# Side-chain replacements in a nanobody against a DUF7344 protein

The target was a DUF7344 domain-containing protein from Halobacteriales.

Target sequence: MERPPASATMDLSLEDALDCLSNKRRRHTIDIVDASDEPLSLSAVAERVAARQYDVDRDAVTGKQRKAVYTGLYQAHMGKLTAVDAVAFDERAKVLEPAENTAGLAHTLRWLRTQFSGGQRERPRP

Starting nanobody, numbered sequentially: QVQLVETGGGLVQAGGSLRLSCAASGNTSSIYEMGWYRQAPGKQRELVAAITYRGAANYADSVQGRFTISRDNAKNAVYLQMNSLTPEDTAVYFCNALVDDPSSPEGFADYWGQGTQVTVSS

The two are predicted to dock like this:
Amino acid sequence: MERPPASATMDLSLEDALDCLSNKRRRHTIDIVDASDEPLSLSAVAERVAARQYDVDRDAVTGKQRKAVYTGLYQAHMGKLTAVDAVAFDERAKVLEPAENTAGLAHTLRWLRTQFSGGQRERPRP
Amino acid sequence: QVQLVETGGGLVQAGGSLRLSCAASGNTSSIYEMGWYRQAPGKQRELVAAITYRGAANYADSVQGRFTISRDNAKNAVYLQMNSLTPEDTAVYFCNALVDDPSSPEGFADYWGQGTQVTVSS
């Protein structure tokens, strides 16, 4: 099923978008949620972010690495992501889903990465 | 919701080997990582080795190269092969399971076995 084309503009200020996208873990989270066909537990997102952060396959992510990323996402980043509708977060279930700006922000990131020599290294791992 | 049973502890001479086993039962589908901690008299419990359900293992520096952790996912069991034991390895060894728990504010819960004594004589 094809996703409808994204709107030409997001209902989101440039300043808020740039603040949201200024952190690598938040960028990875947006990419992961945008790419998923299903809701993701925070634990599953943390494992995938840890794989990207530590530059390892998911099979090599340790419990310590995942726990550190989980704690940082929950305590430091989730509020910032939800405030700009970059993801939706069910606090009770600890589950993430796409929100209104997920696709637009992910699209913006893909374009931004093509403009910088280092940006290609942040692309989601398979 | 998860019960852990350790076996394999005992008395061994320095330079010897022991193999610890831990089996998990109950609601085991949410176990992310299992491992071993130890506690010597008068000391805090410390990590020895842990292994994730995907096979990623990590070890305390003091046991690296001497101890090997392995896992049987079908049996929900982990094993600790301890070689080249020294008296400093004397402790109660506890099996641990790190379990995903979305109802917890931290997202995780730890479960512990009863402990098994390892004593290394000189």

Every structure and outcome here was predicted by computation; none was measured.

## Threonine 52 to leucine, tyrosine 53 to lysine

In the binder's CDR2 loop, Thr52 rested against target Thr62, and Tyr53 grazed target Glu47. Replacing both left the nanobody a far stronger predicted binder, and this candidate became the reference, the design to beat.

Leu52 covered target Ala60, Val61 and Thr62, while Lys53 made no lasting contact. Elsewhere, binder Leu98 and Glu106 reached target Gly63 and Lys67, respectively, and binder Arg54 lost its salt bridge to Glu47. Leucine's broader nonpolar surface plausibly helped, but neither replacement was tested alone.

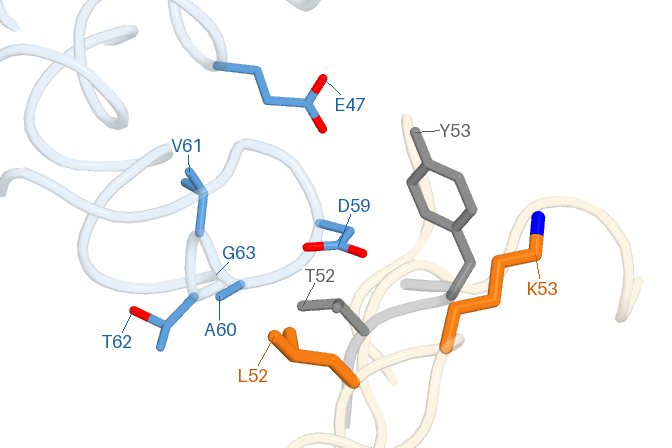
Threonine 52 to leucine and tyrosine 53 to lysine, with old side chains gray, new ones orange, and target Glu47 and Asp59 through Gly63 blue. In every panel, a dashed line is a polar contact in that particular model; some don't hold up in repeat predictions, and the text doesn't count them.

## Leucine 52 to tyrosine, glutamate 106 to isoleucine

Binder Leu52 lay along target residues 60–62, and Glu106, in CDR3, formed a salt bridge with target Lys67. Relative to the reference, these replacements were predicted to strongly disfavor complex formation.

No reliable binding arrangement emerged. Tyrosine may have been too bulky, and isoleucine could not pair with a positive charge.

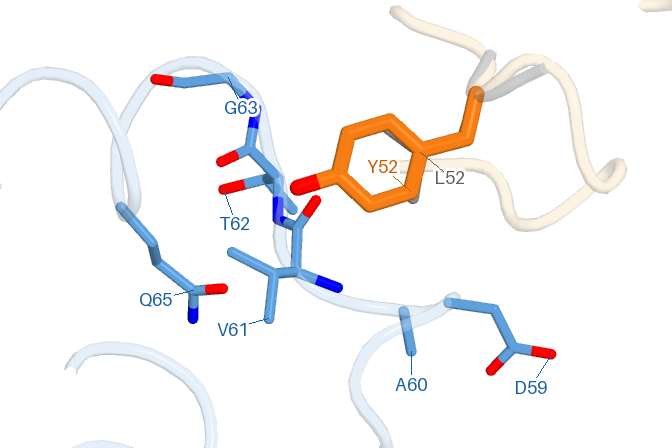
Leucine 52 to tyrosine, overlaid on the reference pose near target Ala60, Val61 and Thr62.

## Serine 104 to proline

Binder Ser104, in CDR3, only brushed target Tyr70. Grafting proline into this position greatly loosened the reference's predicted grip.

The binder could no longer be placed with confidence, which so faint a contact did not explain. Proline restricts the backbone and may have distorted the loop.

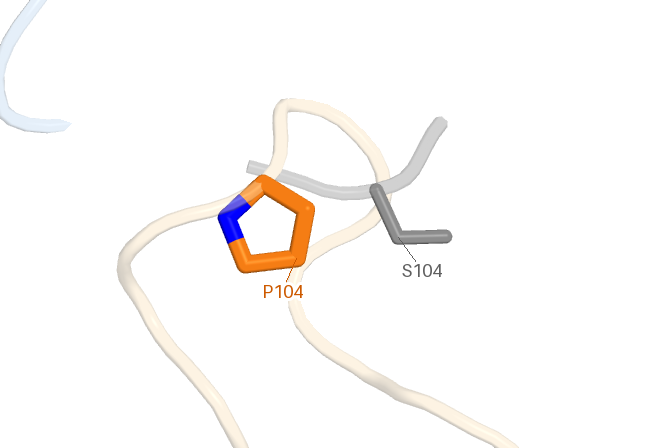
Serine 104 to proline, overlaid on the reference pose, with no target residue close enough to draw.

## Leucine 52 to isoleucine

Binder Leu52 touched target Ala60, Val61 and Thr62. With isoleucine there, the complex was expected to be far less stable.

Its geometry became uncertain. These side chains are equally large and similarly nonpolar, so shape probably mattered: isoleucine branches closer to the backbone.

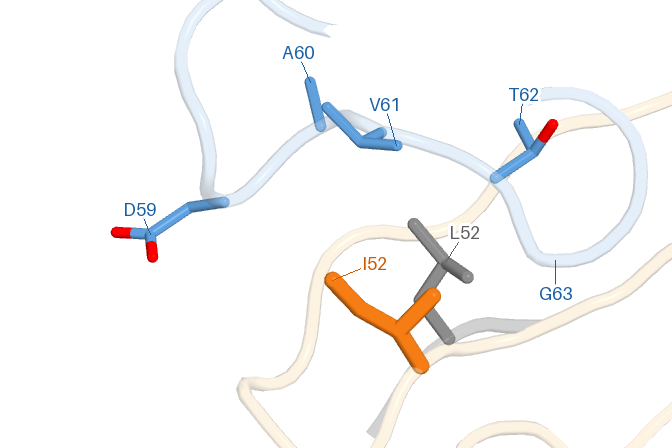
Leucine 52 to isoleucine beside target Asp59 through Gly63.

## Leucine 52 to tryptophan, leucine 98 to glutamate, proline 102 to isoleucine, phenylalanine 108 to tyrosine

Besides Leu52, this candidate altered CDR3. Binder Leu98 touched target Gly63, Pro102 met target Tyr70 and Lys94, and Phe108 leaned on target Gly63, Arg66 and Lys67. The variant was predicted to bind far worse.

No dependable complex was found. Crowding by tryptophan or burial of glutamate's charge could have contributed, but the effects could not be separated.

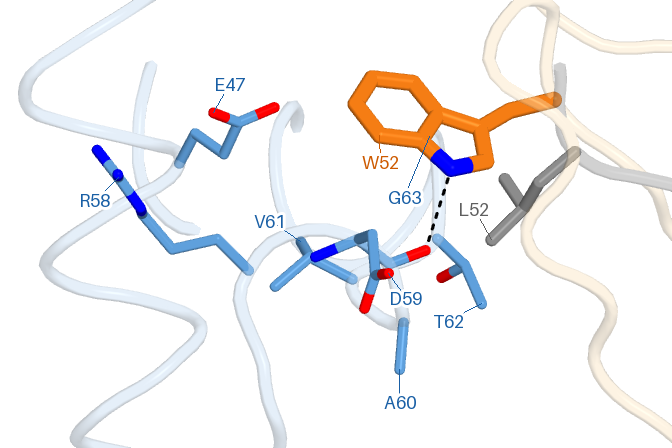
Leucine 52 to tryptophan beside target Glu47 and Arg58 through Gly63.

## Tyrosine 32 to phenylalanine, leucine 52 to threonine, glutamate 106 to aspartate, alanine 109 to isoleucine

Binder Tyr32, in CDR1, hydrogen-bonded to the backbone of target Val61, within the patch Leu52 covered. Binder Glu106 paired with target Lys67, while Ala109 had no regular partner. In this variant, predicted recognition of the target was much poorer.

The binding mode was unresolved. Removing the tyrosine hydroxyl and shortening side chains 52 and 106 may have weakened several attachments at once.

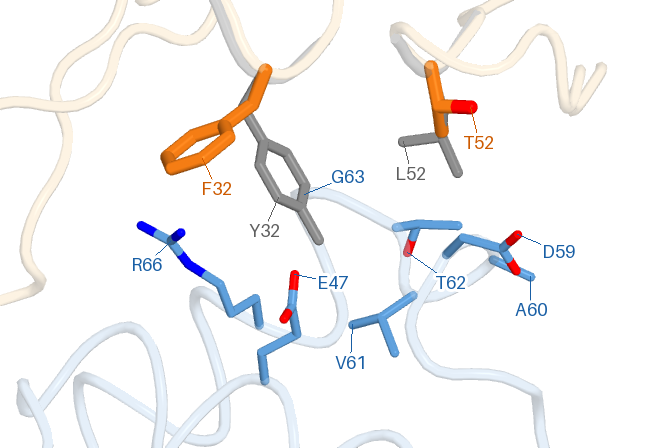
Tyrosine 32 to phenylalanine and leucine 52 to threonine, overlaid on the reference pose near target Val61, Thr62 and Arg66.

## Tyrosine 32 to valine, glutamate 33 to leucine, serine 104 to tyrosine, glutamate 106 to phenylalanine

Binder Tyr32 and Glu33 hydrogen-bonded to the target backbone at Val61 and Gly63. Binder Ser104 skimmed target Tyr70, and Glu106 engaged target Lys67. The replacements left a far weaker predicted binder.

No convincing placement remained. The nonpolar side chains at 32, 33 and 106 could not reproduce the polar bonds, a likely cost.

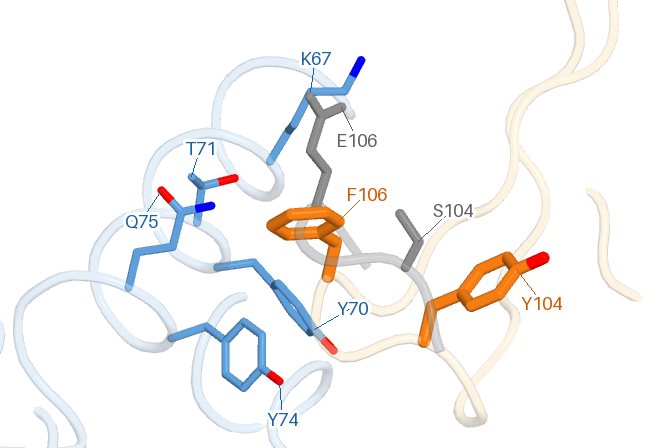
Glutamate 106 to phenylalanine and serine 104 to tyrosine, overlaid on the reference pose near target Lys67, Tyr70 and Tyr74.

## Leucine 52 to isoleucine, proline 102 to serine, glycine 107 to histidine, phenylalanine 108 to arginine

The backbones of binder Pro102 and Gly107 hydrogen-bonded to target Tyr70 and Arg66, while Leu52 and Phe108 supplied nonpolar packing. Compared with the reference, this combination seemed, in the prediction, to heavily disfavor association.

New contacts could not be assigned. Isoleucine 52 had been damaging alone and may have sufficed here, so little could be concluded about the others.

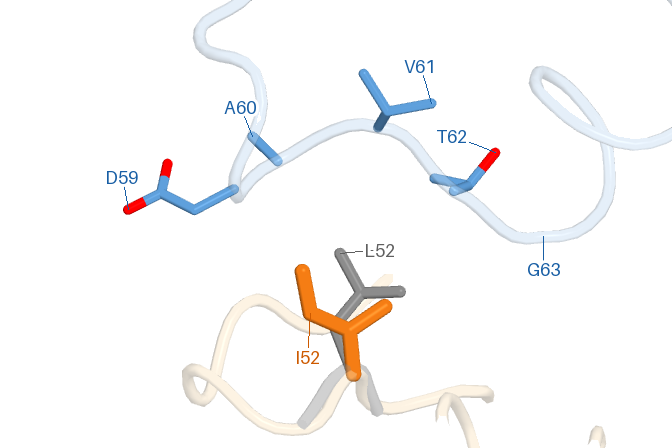
Leucine 52 to isoleucine, overlaid on the reference pose beside target Asp59 through Gly63.

## Phenylalanine 108 to leucine

Binder Phe108 lay against Gly63, Arg66 and Lys67 on a target helix. Introducing leucine improved the predicted grip, and this candidate became the reference.

Leu108 kept the same partners, although binder Pro102 lost its backbone hydrogen bond to target Tyr70. The contacts alone did not explain the gain; a smaller, more flexible side chain perhaps fitted the helix better.

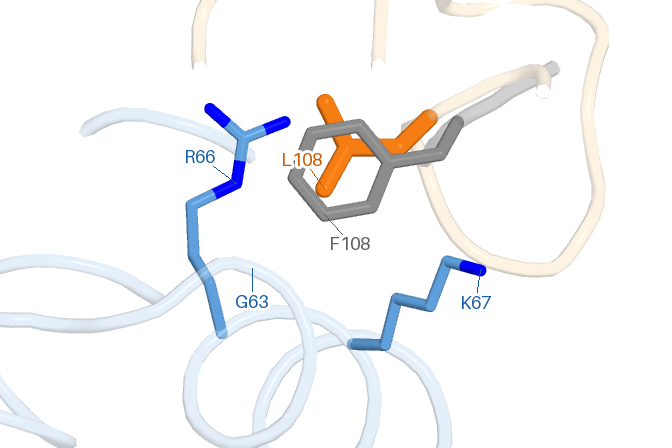
Phenylalanine 108 to leucine beside target Gly63, Arg66 and Lys67.

## Arginine 54 to tyrosine, alanine 56 to proline

In CDR2, binder Arg54 formed a salt bridge with target Asp59, and Ala56 touched target Ala60. With both replaced, the complex was expected to be about as stable as before, and the reference was kept.

Pro56 still touched Ala60, while Tyr54 found no consistent partner. The salt bridge was apparently dispensable, unless proline offset its loss.

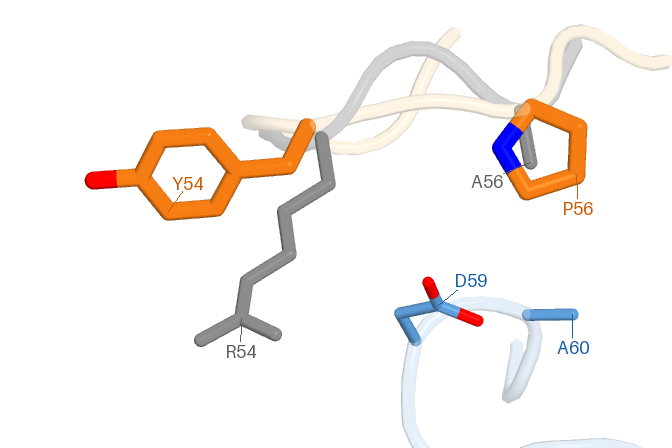
Arginine 54 to tyrosine and alanine 56 to proline beside target Asp59 and Ala60.

## Glycine 107 to valine, leucine 108 to aspartate

Binder Gly107 bonded through its backbone to target Arg66, and Leu108 sat against the same helix. This variant bound far worse in the prediction.

Its position on the target was uncertain. Valine may have strained a backbone shape suited to glycine, while aspartate removed nonpolar surface. Positive target residues nearby did not guarantee that an acid would help.

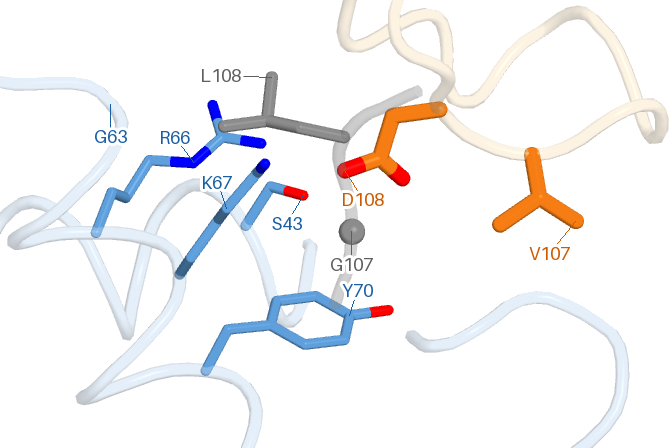
Glycine 107 to valine and leucine 108 to aspartate, overlaid on the reference pose near target Gly63, Arg66 and Lys67.

## Arginine 54 to tyrosine, asparagine 58 to isoleucine, aspartate 100 to glutamate, serine 103 to glycine

Binder Arg54 and Asp100 formed salt bridges with target Asp59 and Arg66. Binder Asn58 grazed target Thr62, and Ser103 had no lasting contact. Predicted recognition was better in this variant, which became the reference.

Tyr54 now rested on target Glu47 and Asp59, hydrogen-bonding to Glu47, and Glu100 kept the Arg66 bridge. Ile58 and Gly103 added no contacts. The backbones of binder Pro102 and Pro105 gained hydrogen bonds to target Tyr70 and Thr71, while Tyr32 and Leu52 released target Val61. The loops may have settled more favorably, but no single replacement could be credited.

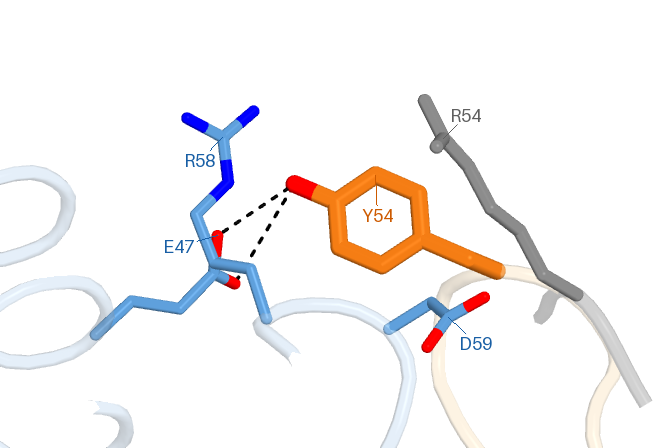
Arginine 54 to tyrosine beside target Glu47, Arg58 and Asp59.

## Lysine 53 to asparagine, glycine 107 to methionine, leucine 108 to serine, aspartate 110 to glutamate

Binder Lys53 brushed target Glu47, Gly107 and Leu108 held the helix around target Arg66, and Asp110 formed a salt bridge with target Lys67. These replacements left a much weaker predicted binder.

No trustworthy arrangement resulted. Again, losing glycine 107 while making position 108 polar may have disrupted the fit against the helix.

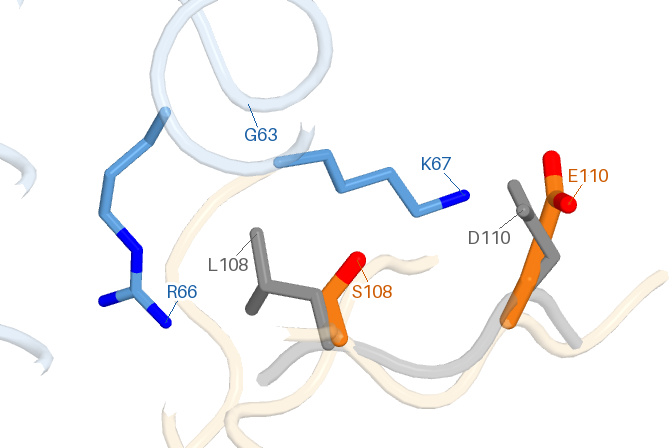
Leucine 108 to serine and aspartate 110 to glutamate, overlaid on the reference pose near target Gly63, Arg66 and Lys67.

## Tyrosine 32 to aspartate

Binder Tyr32 now hydrogen-bonded to target Glu47 and lay against Gly63 and Arg66. Relative to the reference, aspartate was predicted to sharply disfavor complex formation.

The binder had no well-defined placement. Aspartate probably sacrificed the ring's packing and may also have repelled Glu47.

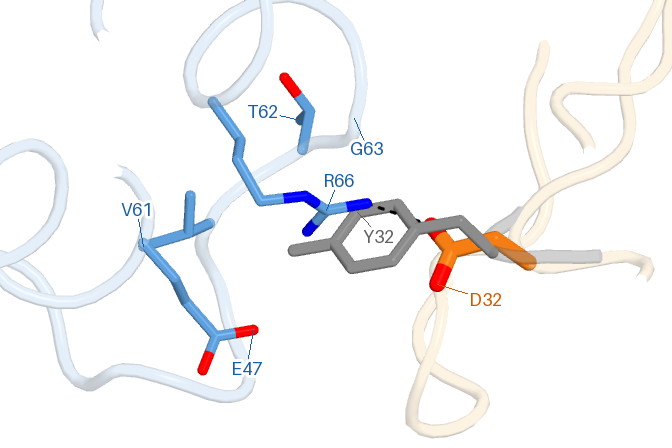
Tyrosine 32 to aspartate near target Glu47, Gly63 and Arg66.

## Tyrosine 54 to valine

Binder Tyr54 touched target Asp59 and hydrogen-bonded to Glu47. Grafting valine onto the reference greatly loosened its predicted grip.

Val54 reached only Asp59. Binder Lys53 gained a salt bridge to Glu47, and Tyr32 regained its bond to target Val61. Valine's short reach may have mattered, but contacts were an incomplete explanation, since Tyr54 had earlier been tolerated without a steady partner.

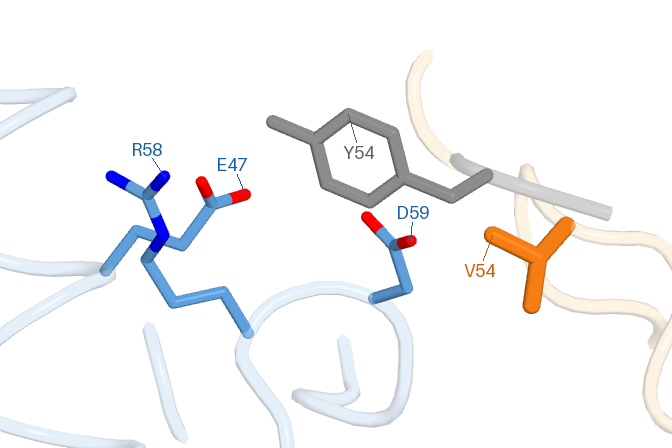
Tyrosine 54 to valine beside target Glu47, Arg58 and Asp59.

## The final design and what the target wants

The best design combined Leu52, Lys53, Tyr54, Ile58, Glu100, Gly103 and Leu108. It had a confidently modelled interface and was predicted to bind far better than the starting nanobody.

Final sequence: QVQLVETGGGLVQAGGSLRLSCAASGNTSSIYEMGWYRQAPGKQRELVAAILKYGAAIYADSVQGRFTISRDNAKNAVYLQMNSLTPEDTAVYFCNALVEDPGSPEGLADYWGQGTQVTVSS

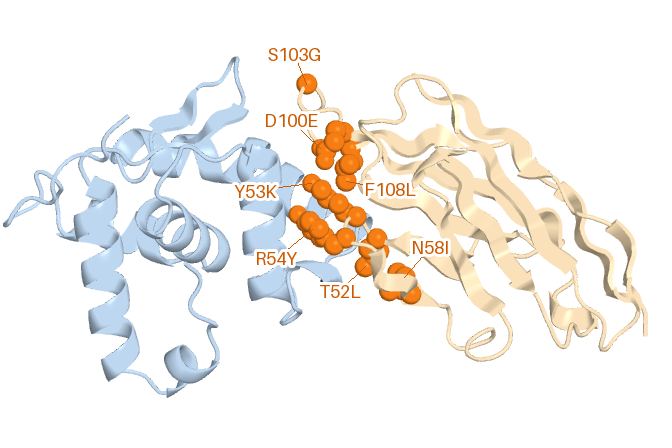
The final complex, with the target pale blue, the binder pale orange, and side chains differing from the start as orange spheres.

The predictions favored closely fitted nonpolar side chains: leucine at binder position 52 against target Ala60 and Thr62, and leucine at 108 against target Gly63, Arg66 and Lys67. They also favored tyrosines at 32 and 54, which combined packing with hydrogen bonds to target Glu47.

Binder acids at 100 and 110 complemented target Arg66 and Lys67, and binder Glu33, Leu98 and Glu106 also met that helix, although none was tested alone. Backbone hydrogen bonds from binder Pro102, Pro105 and Gly107 suggested that CDR3 shape was worth preserving.

The predictions most clearly disfavored isoleucine at 52, aspartate at 32, valine at 54 and proline at 104. Combined replacements also argued, less directly, against aromatic residues at 52 and against losing Gly107 while making position 108 polar.